User: A patch of helices and loops on the Act minimal PKS acyl carrier protein, from Actinomycetes, is the surface this nanobody covers.

Target: MNITVDEIRRVIVASAGASESGVSDADFADTTFDALGYESLALMETATAIESEFGVLIPDELLFNARTPRELAELVRSAKEAAAA

Starting binder: EVQLLESGGGEVQPGGSLRLSCAASGFTFSKFLMSWYRQAPGKQREWVSIIISETLTFYAESVKGRFTISRDNAKNTLYLQMSSLRAEDTAVYYCARYNLAPDARNEDTQLYWGQGTLVTVKP

A model of the two together, with the target as the first chain:
């Protein structure tokens, strides 16, 4: 299963609420989590939800290096494929 | 059996360069996330870099701009090109393969480690 930016958005919103940044859906994927208003605690909660829903564990050091939703989606997808191997 | 064998370490002057290699076997190399870690004398092992894809790589802040991670899936080899080396880069460098399944929750079960290669940057 491919993990998309839309799925990441859904999980983030479910875990930490909608961004109040005013960033459009088109710009969301490449806007940094800082610019979207999501802090470390929100990202850690999102990682917990990702593990629960997609069955992949994201170590904190990798999680915090993914600065945008696109990068996080690619990290989760790559980790999911490796876990299935 | 999973095998990771690092090479390319040695002594170098400050400002110098080295290229580390990690030969992998016993698993489908191209399907796994691979990273470099290092451990300086008396310190905890610390993360250095990971390659997620051809277009996505991450680096620890302390090495950003100086180190480049790459992989050659046809040769089952991970690389770390190090430049502008400093005394604080002196460490044993380890190749690591990630296990990101939910049952691998701690460092010992999340990562399979190579034997390491020593890099010494002279003062």
């Amino acid at each position: 299963m491919n993990i998309t930016v839309d799925e990441i958005r859904r999980v983030i919103v479910a875990s930490a609420g909608a961004s109040e940044s005013g960033v459009s859906d088109a710009d969301f994927a490449d806007t940094t989590f800082d610019a979207l208003g999501y802090e470390s605690l929100a990202l850690m909660e999102t990682a917990t939800a990702i593990e629960s829903e997609f069955g992949v564990l994201i170590p904190d050091e990798l999680l915090f290096n993914a600065r945008t939703p696109r990068e996080l989606a690619e990290l989760v997808r790559s980790a999911k494929e490796a876990a299935a191997a | 059996e999973v095998q990771l064998l690092e090479s390319g370490g040695g002594e170098v002057q400050p400002g110098g360069s080295l290229r580390l290699s990690c030969a992998a076997s016993g698993f489908t190399f191209s399907k796994f996330l691979m990273s470099w870690y290092r451990q300086a004398p008396g310190k905890q092992r610390e993360w250095v870099s990971i390659i997620i894809s051809e277009t996505l790589t991450f680096y620890a802040e302390s090495v950003k701009g100086r180190f480049t991670i790459s992989r050659d899936n046809a040769k089952n080899t991970l690389y770390l090109q190090m430049s502008s080396l400093r005394a604080e880069d002196t460490a044993v460098y380890y190749c690591a393969r990630y296990n990101l399944a939910p049952d691998a929750r701690n460092e010992d079960t999340q990562l399979y480690w190579g034997q390491g290669t020593l890099v010494t940057v002279k003062p």

How should I read each candidate's outcome?

Reply: Every structure and outcome here is computed, and none is measured. Each candidate carries edits to the working design, meaning the best binder so far, and is compared with it.

User: With S53F+F58I, does the binder become less sticky toward the target?

Reply: Yes, far less sticky, by prediction. Originally, binder S53 hydrogen-bonds to target E74, and binder F58 rests against target N65 and A66. Phenylalanine cannot keep serine's side-chain bond, but the candidate has no reliable placement to confirm a cause.

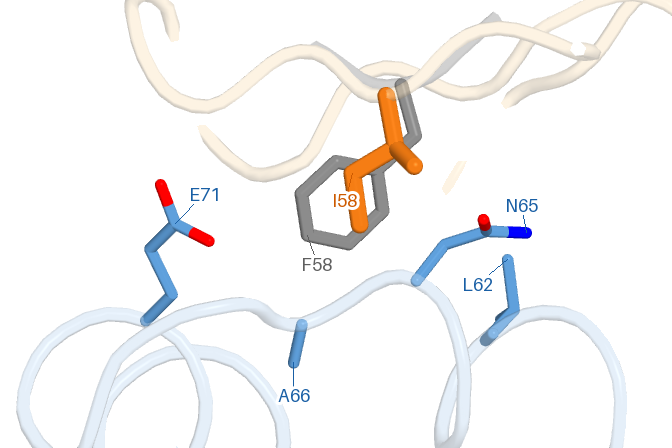
F58I, with the old side chain gray, the new one orange, and target L62, N65, A66 and E71 blue. These views use one predicted model apiece and draw its polar contacts as dashes; some don't hold up in repeat predictions, and the text doesn't count them.

User: True or false: A104V+R105Y would favor binding.

Reply: False; it is predicted to disfavor binding. Binder A104 grazes target L57, while binder R105 lies against it and forms a salt bridge with target E51. Losing that charge may matter, though the new arrangement is uncertain.

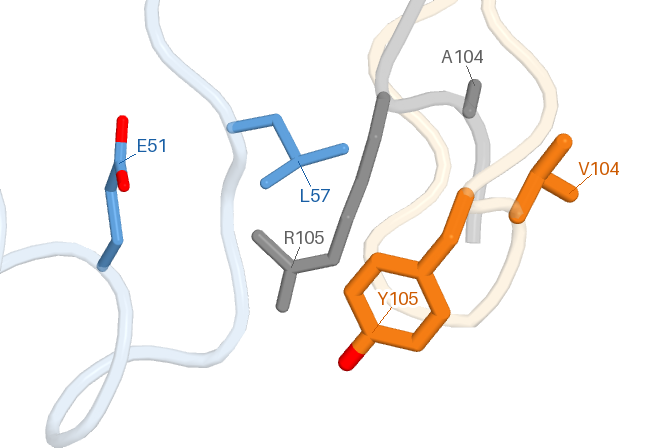
A104V+R105Y beside target E51 and L57.

User: Which direction does affinity move with L33R+L100E?

Reply: Sharply downward, as modelled. Both binder leucines touch target A79, and L100 also meets target P59 and bonds backbone to backbone with target L57. No dependable structure emerges, but burying charges on this nonpolar patch is probably costly.

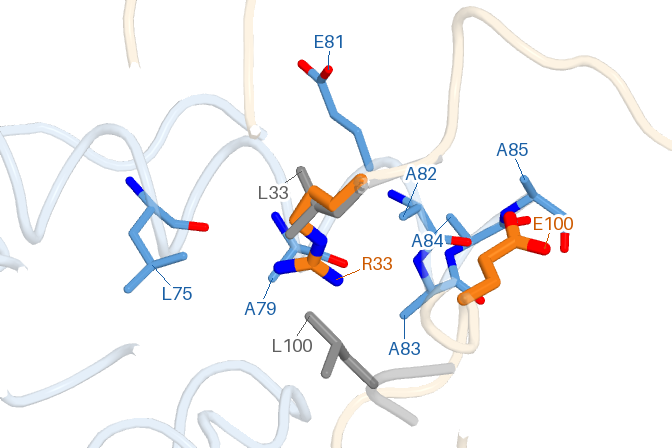
L33R+L100E laid onto the earlier pose, near target L75, A79 and A82.

User: Where does F58H+Y59F stand relative to the working design?

Reply: Behind it in predicted binding. Binder F58 covers target N65 and A66, whereas binder Y59 only brushes N65. The more polar histidine may cover that spot poorly, but the new contacts are unresolved.

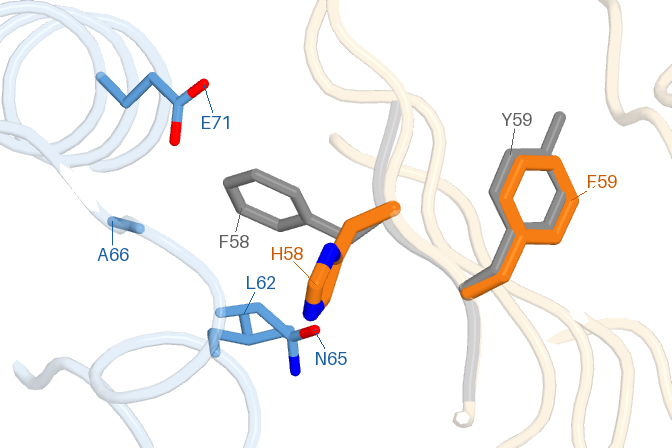
F58H+Y59F laid onto the earlier pose, near target L62, N65, A66 and E71.

User: Is binding enhanced by L56N+R105M?

Reply: No, predicted binding is greatly diminished. The edits replace the leucine lying along target E71 and E74 and remove the charge paired with target E51. Either could hurt, and the candidate cannot be placed with confidence.

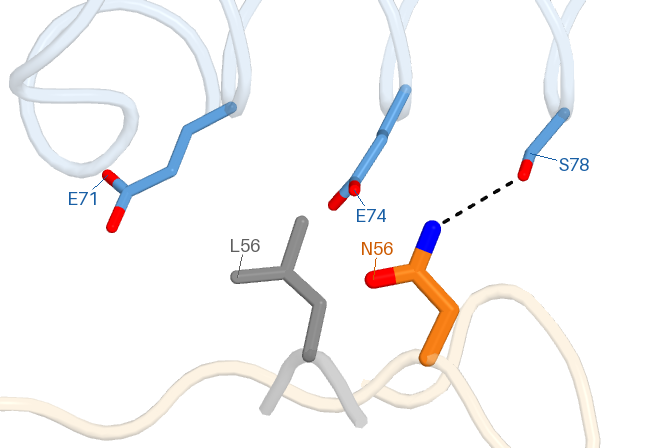
L56N beside target E71, E74 and S78.

User: In which direction does F32H+Q110R push binding?

Reply: Upward, in the prediction, so this becomes the working design. In the binder's CDR3 loop, Q110 only skims target L57 and P59, while the longer arginine settles against both. In CDR1, H32 trades phenylalanine's contact with target A85 for light touches on A82 and A85. Binder T55 also gains a hydrogen bond to target E74. Arginine's reach and charge may suit this acidic target, but neither edit is tested alone.

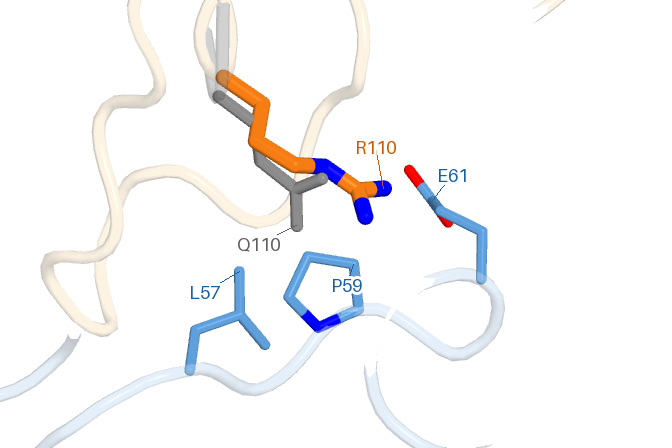
Q110R beside target L57, P59 and E61.

User: Does K31M+F58Q make the binder less sticky?

Reply: Yes, it is expected to be much less sticky. Binder K31 touches target A85, and binder F58 meets target N65 and A66. Glutamine may be too polar a substitute for the ring, though no trustworthy pose shows this.

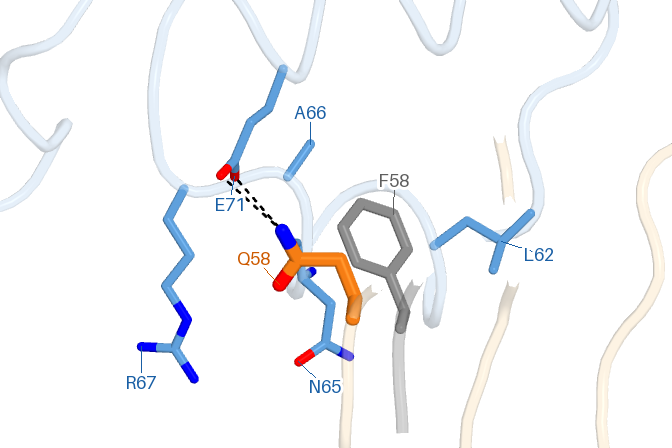
F58Q beside target N65, A66 and R67.

User: True or false: F58E+A101F would favor binding.

Reply: False; computed binding suffers heavily. Glutamate replaces the ring at target N65 and A66, near acidic E71, and phenylalanine adds bulk where alanine grazes target L57 and A83. Repulsion and crowding are plausible, but the geometry is unsettled.

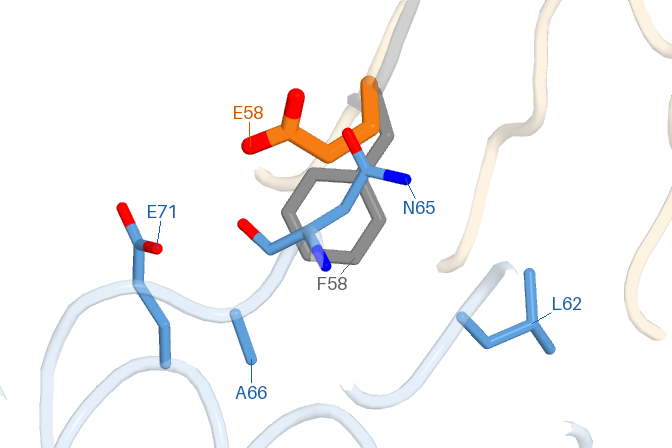
F58E laid onto the earlier pose, near target N65, A66 and E71.

User: Which way does affinity move with K31F+S53Q?

Reply: Steeply downward, by prediction. Binder K31 contacts target A85, and binder S53 sits against target E74, hydrogen-bonded to it. Glutamine may be too long to reproduce that bond, although its placement is unknown.

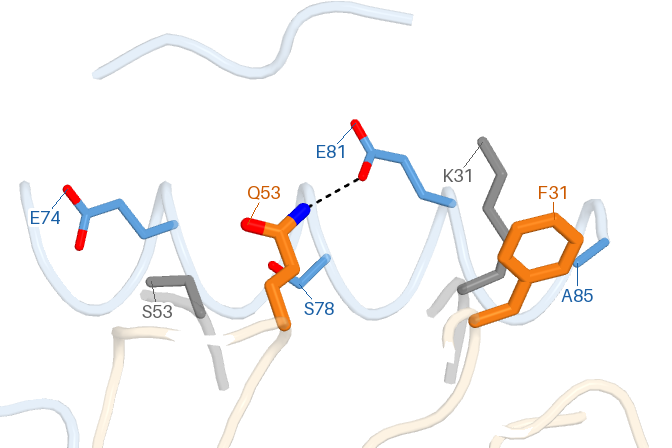
K31F+S53Q beside target E74, S78, E81 and A85.

User: Where does L56K+Y59T stand against the working design?

Reply: Far behind in modelled binding. Binder L56 lies along target E71 and E74, and binder Y59 skims target N65. Lysine looks complementary to those glutamates, yet no convincing complex results. Leucine's fit against their carbon stems may matter more than charge.

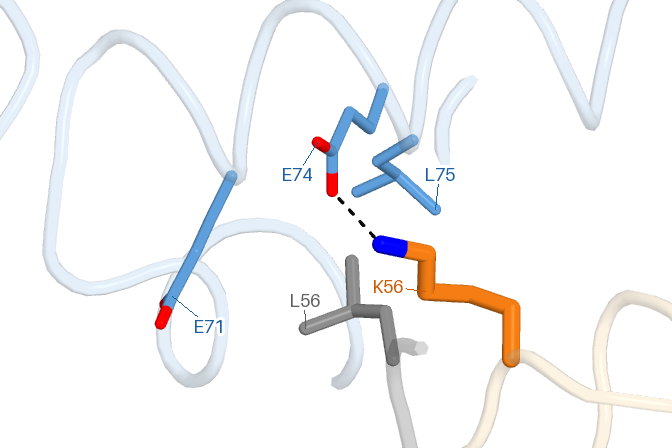
L56K beside target E71, E74 and L75.

User: Does S53P+Y59L enhance binding?

Reply: No, it diminishes predicted binding. Proline lacks serine's hydroxyl and exchanges the bond to target E74 for contact with S78. Binder L59 brushes target N65, as tyrosine does. Binder T55 and L56 also lose their hold on E74, and binder L33 leaves target A79. Binder E54 gains a salt bridge to target R77 and binder H32 meets target A82, apparently without compensating.

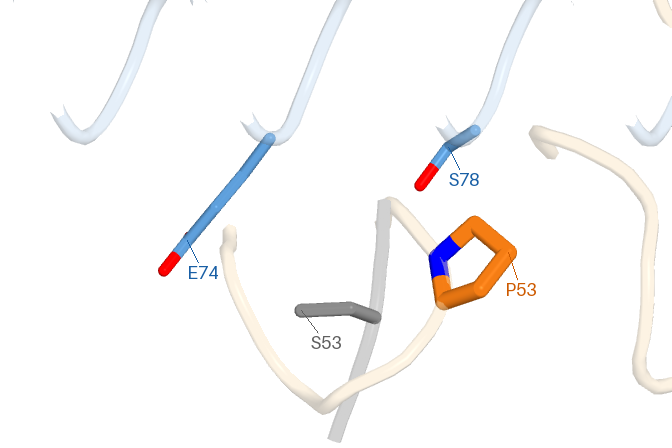
S53P beside target E74 and S78.

User: In which direction does F58R+L100F push binding?

Reply: Downward, as computed. Binder F100 keeps leucine's contacts and adds target V56, I58 and L62. Binder R58 leaves target A66, bonds to the backbone of target N65 and pairs with E71, but approaches the target's positive R67. That repulsion may outweigh the gains, as may the lost hydrogen bonds from binder T55 and Y98 to target E74 and E61, respectively.

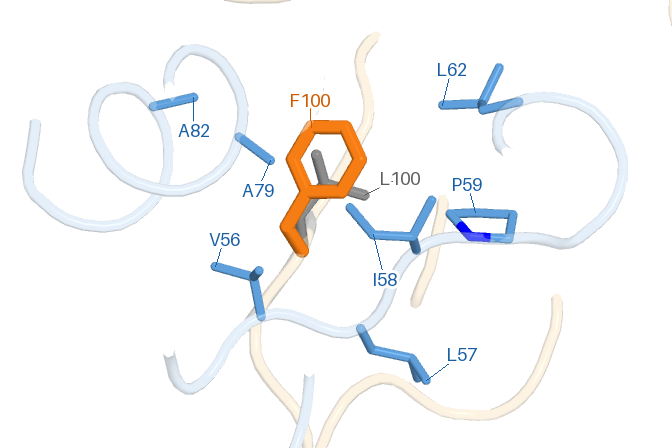
L100F among target V56, I58, P59, L62 and A79.

User: With F58L+L100W, does the binder become less sticky?

Reply: No, it is predicted to become stickier, and both edits enter the working design. Binder W100 keeps the backbone bond to target L57 and spreads beyond P59 and A79 to V56, I58 and L62. The smaller binder L58 retains target A66, while framework residues Y37 and W47 close against target E61, with W47 also reaching L62.

The previous candidate reaches the same residues from position 100 and loses the same hydrogen bonds. The difference may therefore lie in tryptophan's broader ring, an uncharged position 58, or the closer framework.

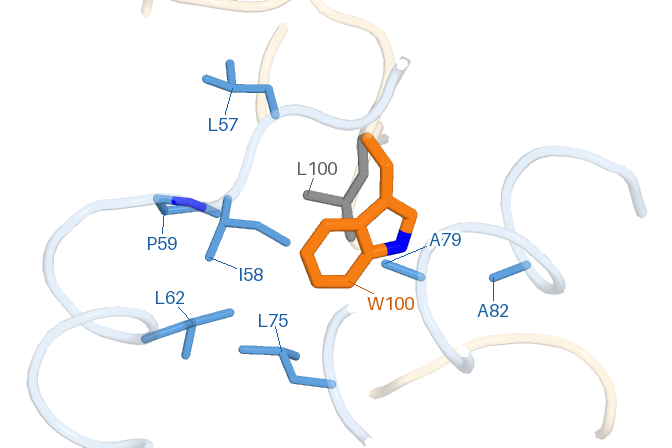
L100W among target I58, P59, L62, L75 and A79.

User: True or false: T55V+P102S would favor binding.

Reply: False; it is expected to disfavor binding. Binder position 55 grazes target E74 either way. Binder S102 keeps proline's contacts with target E51 and G55 and adds a backbone bond to G55, but binder W100 loses target V56 and binder R105 slips off target L57. Proline's rigidity may help hold CDR3 in place.

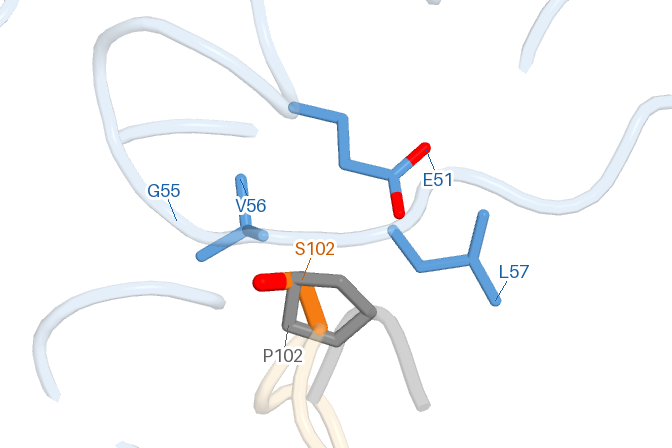
P102S beside target E51, G55, V56 and L57.

User: Which direction does affinity move with T55K+W100Y?

Reply: Far downward, in the prediction. Binder K55 loses threonine's faint touch on target E74. Binder Y100 keeps the backbone bond but gives up target V56 and I58. Although binder L33 regains target A79, binder Y37, Y98 and R110 all lose packing. Tyrosine, narrower and tipped with a hydroxyl, probably fills this nonpolar site less well.

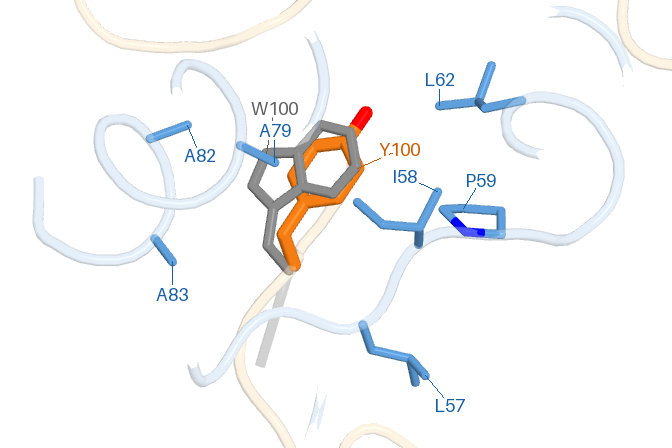
W100Y among target I58, P59, L62 and A79.

User: Where does T55G+R105S stand relative to the working design?

Reply: Behind it in computed binding. Neither new residue holds a lasting contact. Threonine's light touch on target E74 disappears, along with arginine's salt bridge to target E51 and contact with L57. Binder R110 shifts from target P59 to L57, and binder W100 loses target V56. Shortening R105 seems the likelier cost.

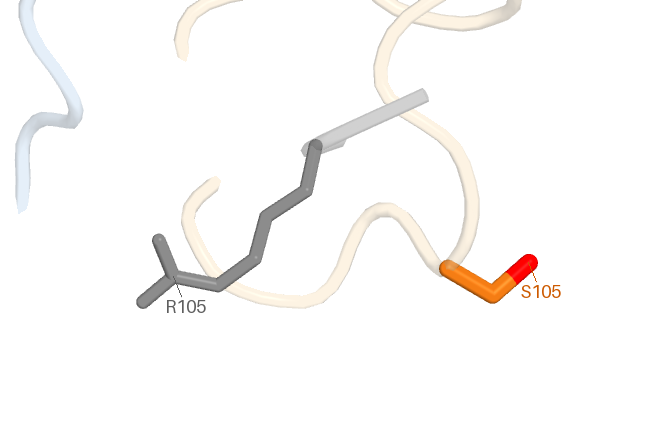
R105S, with the old binder laid onto the new pose and no target residue close enough to draw.

User: Is binding enhanced by I52V+D103G?

Reply: Yes, predicted binding is enhanced, and the working design takes both edits. Binder V52 keeps isoleucine's contacts with target E74 and L75, while its neighbor S53 settles against E74. Binder D103 has no stable partner, whereas G103 hydrogen-bonds through its backbone to target E51. Removing a negative charge and adding flexibility may let the loop approach, though the edits' contributions cannot be separated.

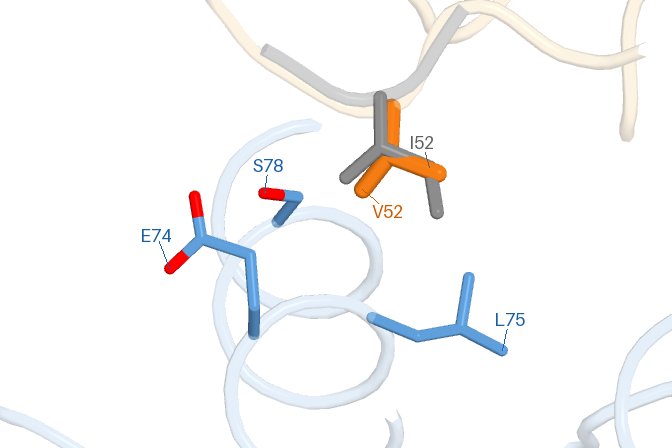
I52V beside target E74, L75 and S78.

User: In which direction does L58F+W100L push binding?

Reply: Strongly downward, as modelled. Restoring binder F58 adds target N65 and E71 to its contact with A66, but binder L100 loses target V56, I58 and L62. Binder Y37 and W47 also release target E61. Extra contact at position 58 apparently cannot replace that packing.

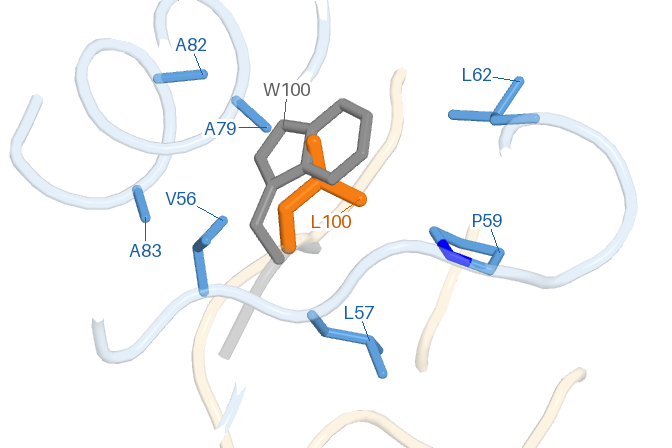
W100L among target V56, P59, L62 and A79.

User: Which design comes out best overall, and what does this target want from a binder?

Reply: The best carries F32H+I52V+F58L+L100W+D103G+Q110R. Its predicted binding is far better than the start's, and its interface is modelled with confidence.

Final binder: EVQLLESGGGEVQPGGSLRLSCAASGFTFSKHLMSWYRQAPGKQREWVSIIVSETLTLYAESVKGRFTISRDNAKNTLYLQMSSLRAEDTAVYYCARYNWAPGARNEDTRLYWGQGTLVTVKP

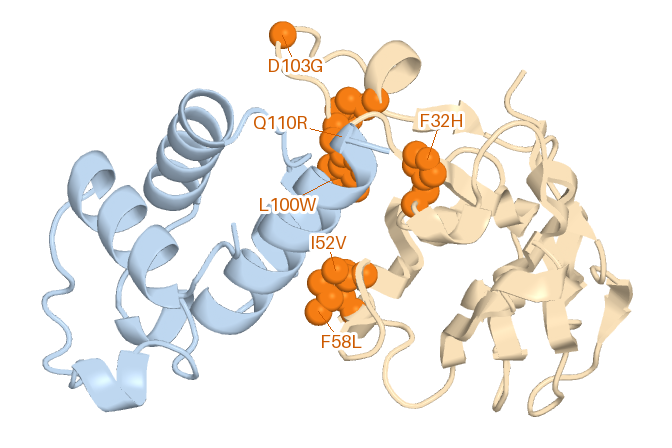
The whole final complex, with the target pale blue, the binder pale orange and the side chains that differ from the start as orange spheres.

The predictions favor a broad, largely nonpolar side chain at binder position 100: tryptophan, covering target V56, I58, P59, L62 and A79, with its backbone bonded to L57. Alongside it they favor leucine at binder position 58 and the aromatic framework residues Y37 and W47 against target E61.

In CDR3, they favor proline at 102, glycine at 103 near target E51, and arginines at 105 and 110 along target L57, although R105's salt bridge is absent from the final model. In CDR2, they favor nonpolar V52 and L56 and a small hydrogen-bonding S53 around target E74.

Because the edits come in pairs, each preference is an inference. The predictions discourage polar or charged residues at binder positions 56 and 58, anything smaller than tryptophan at 100, and replacing S53, P102 or R105. They also argue against adding positive charge merely because the target is acidic, or gaining a hydrogen bond at the expense of nearby packing.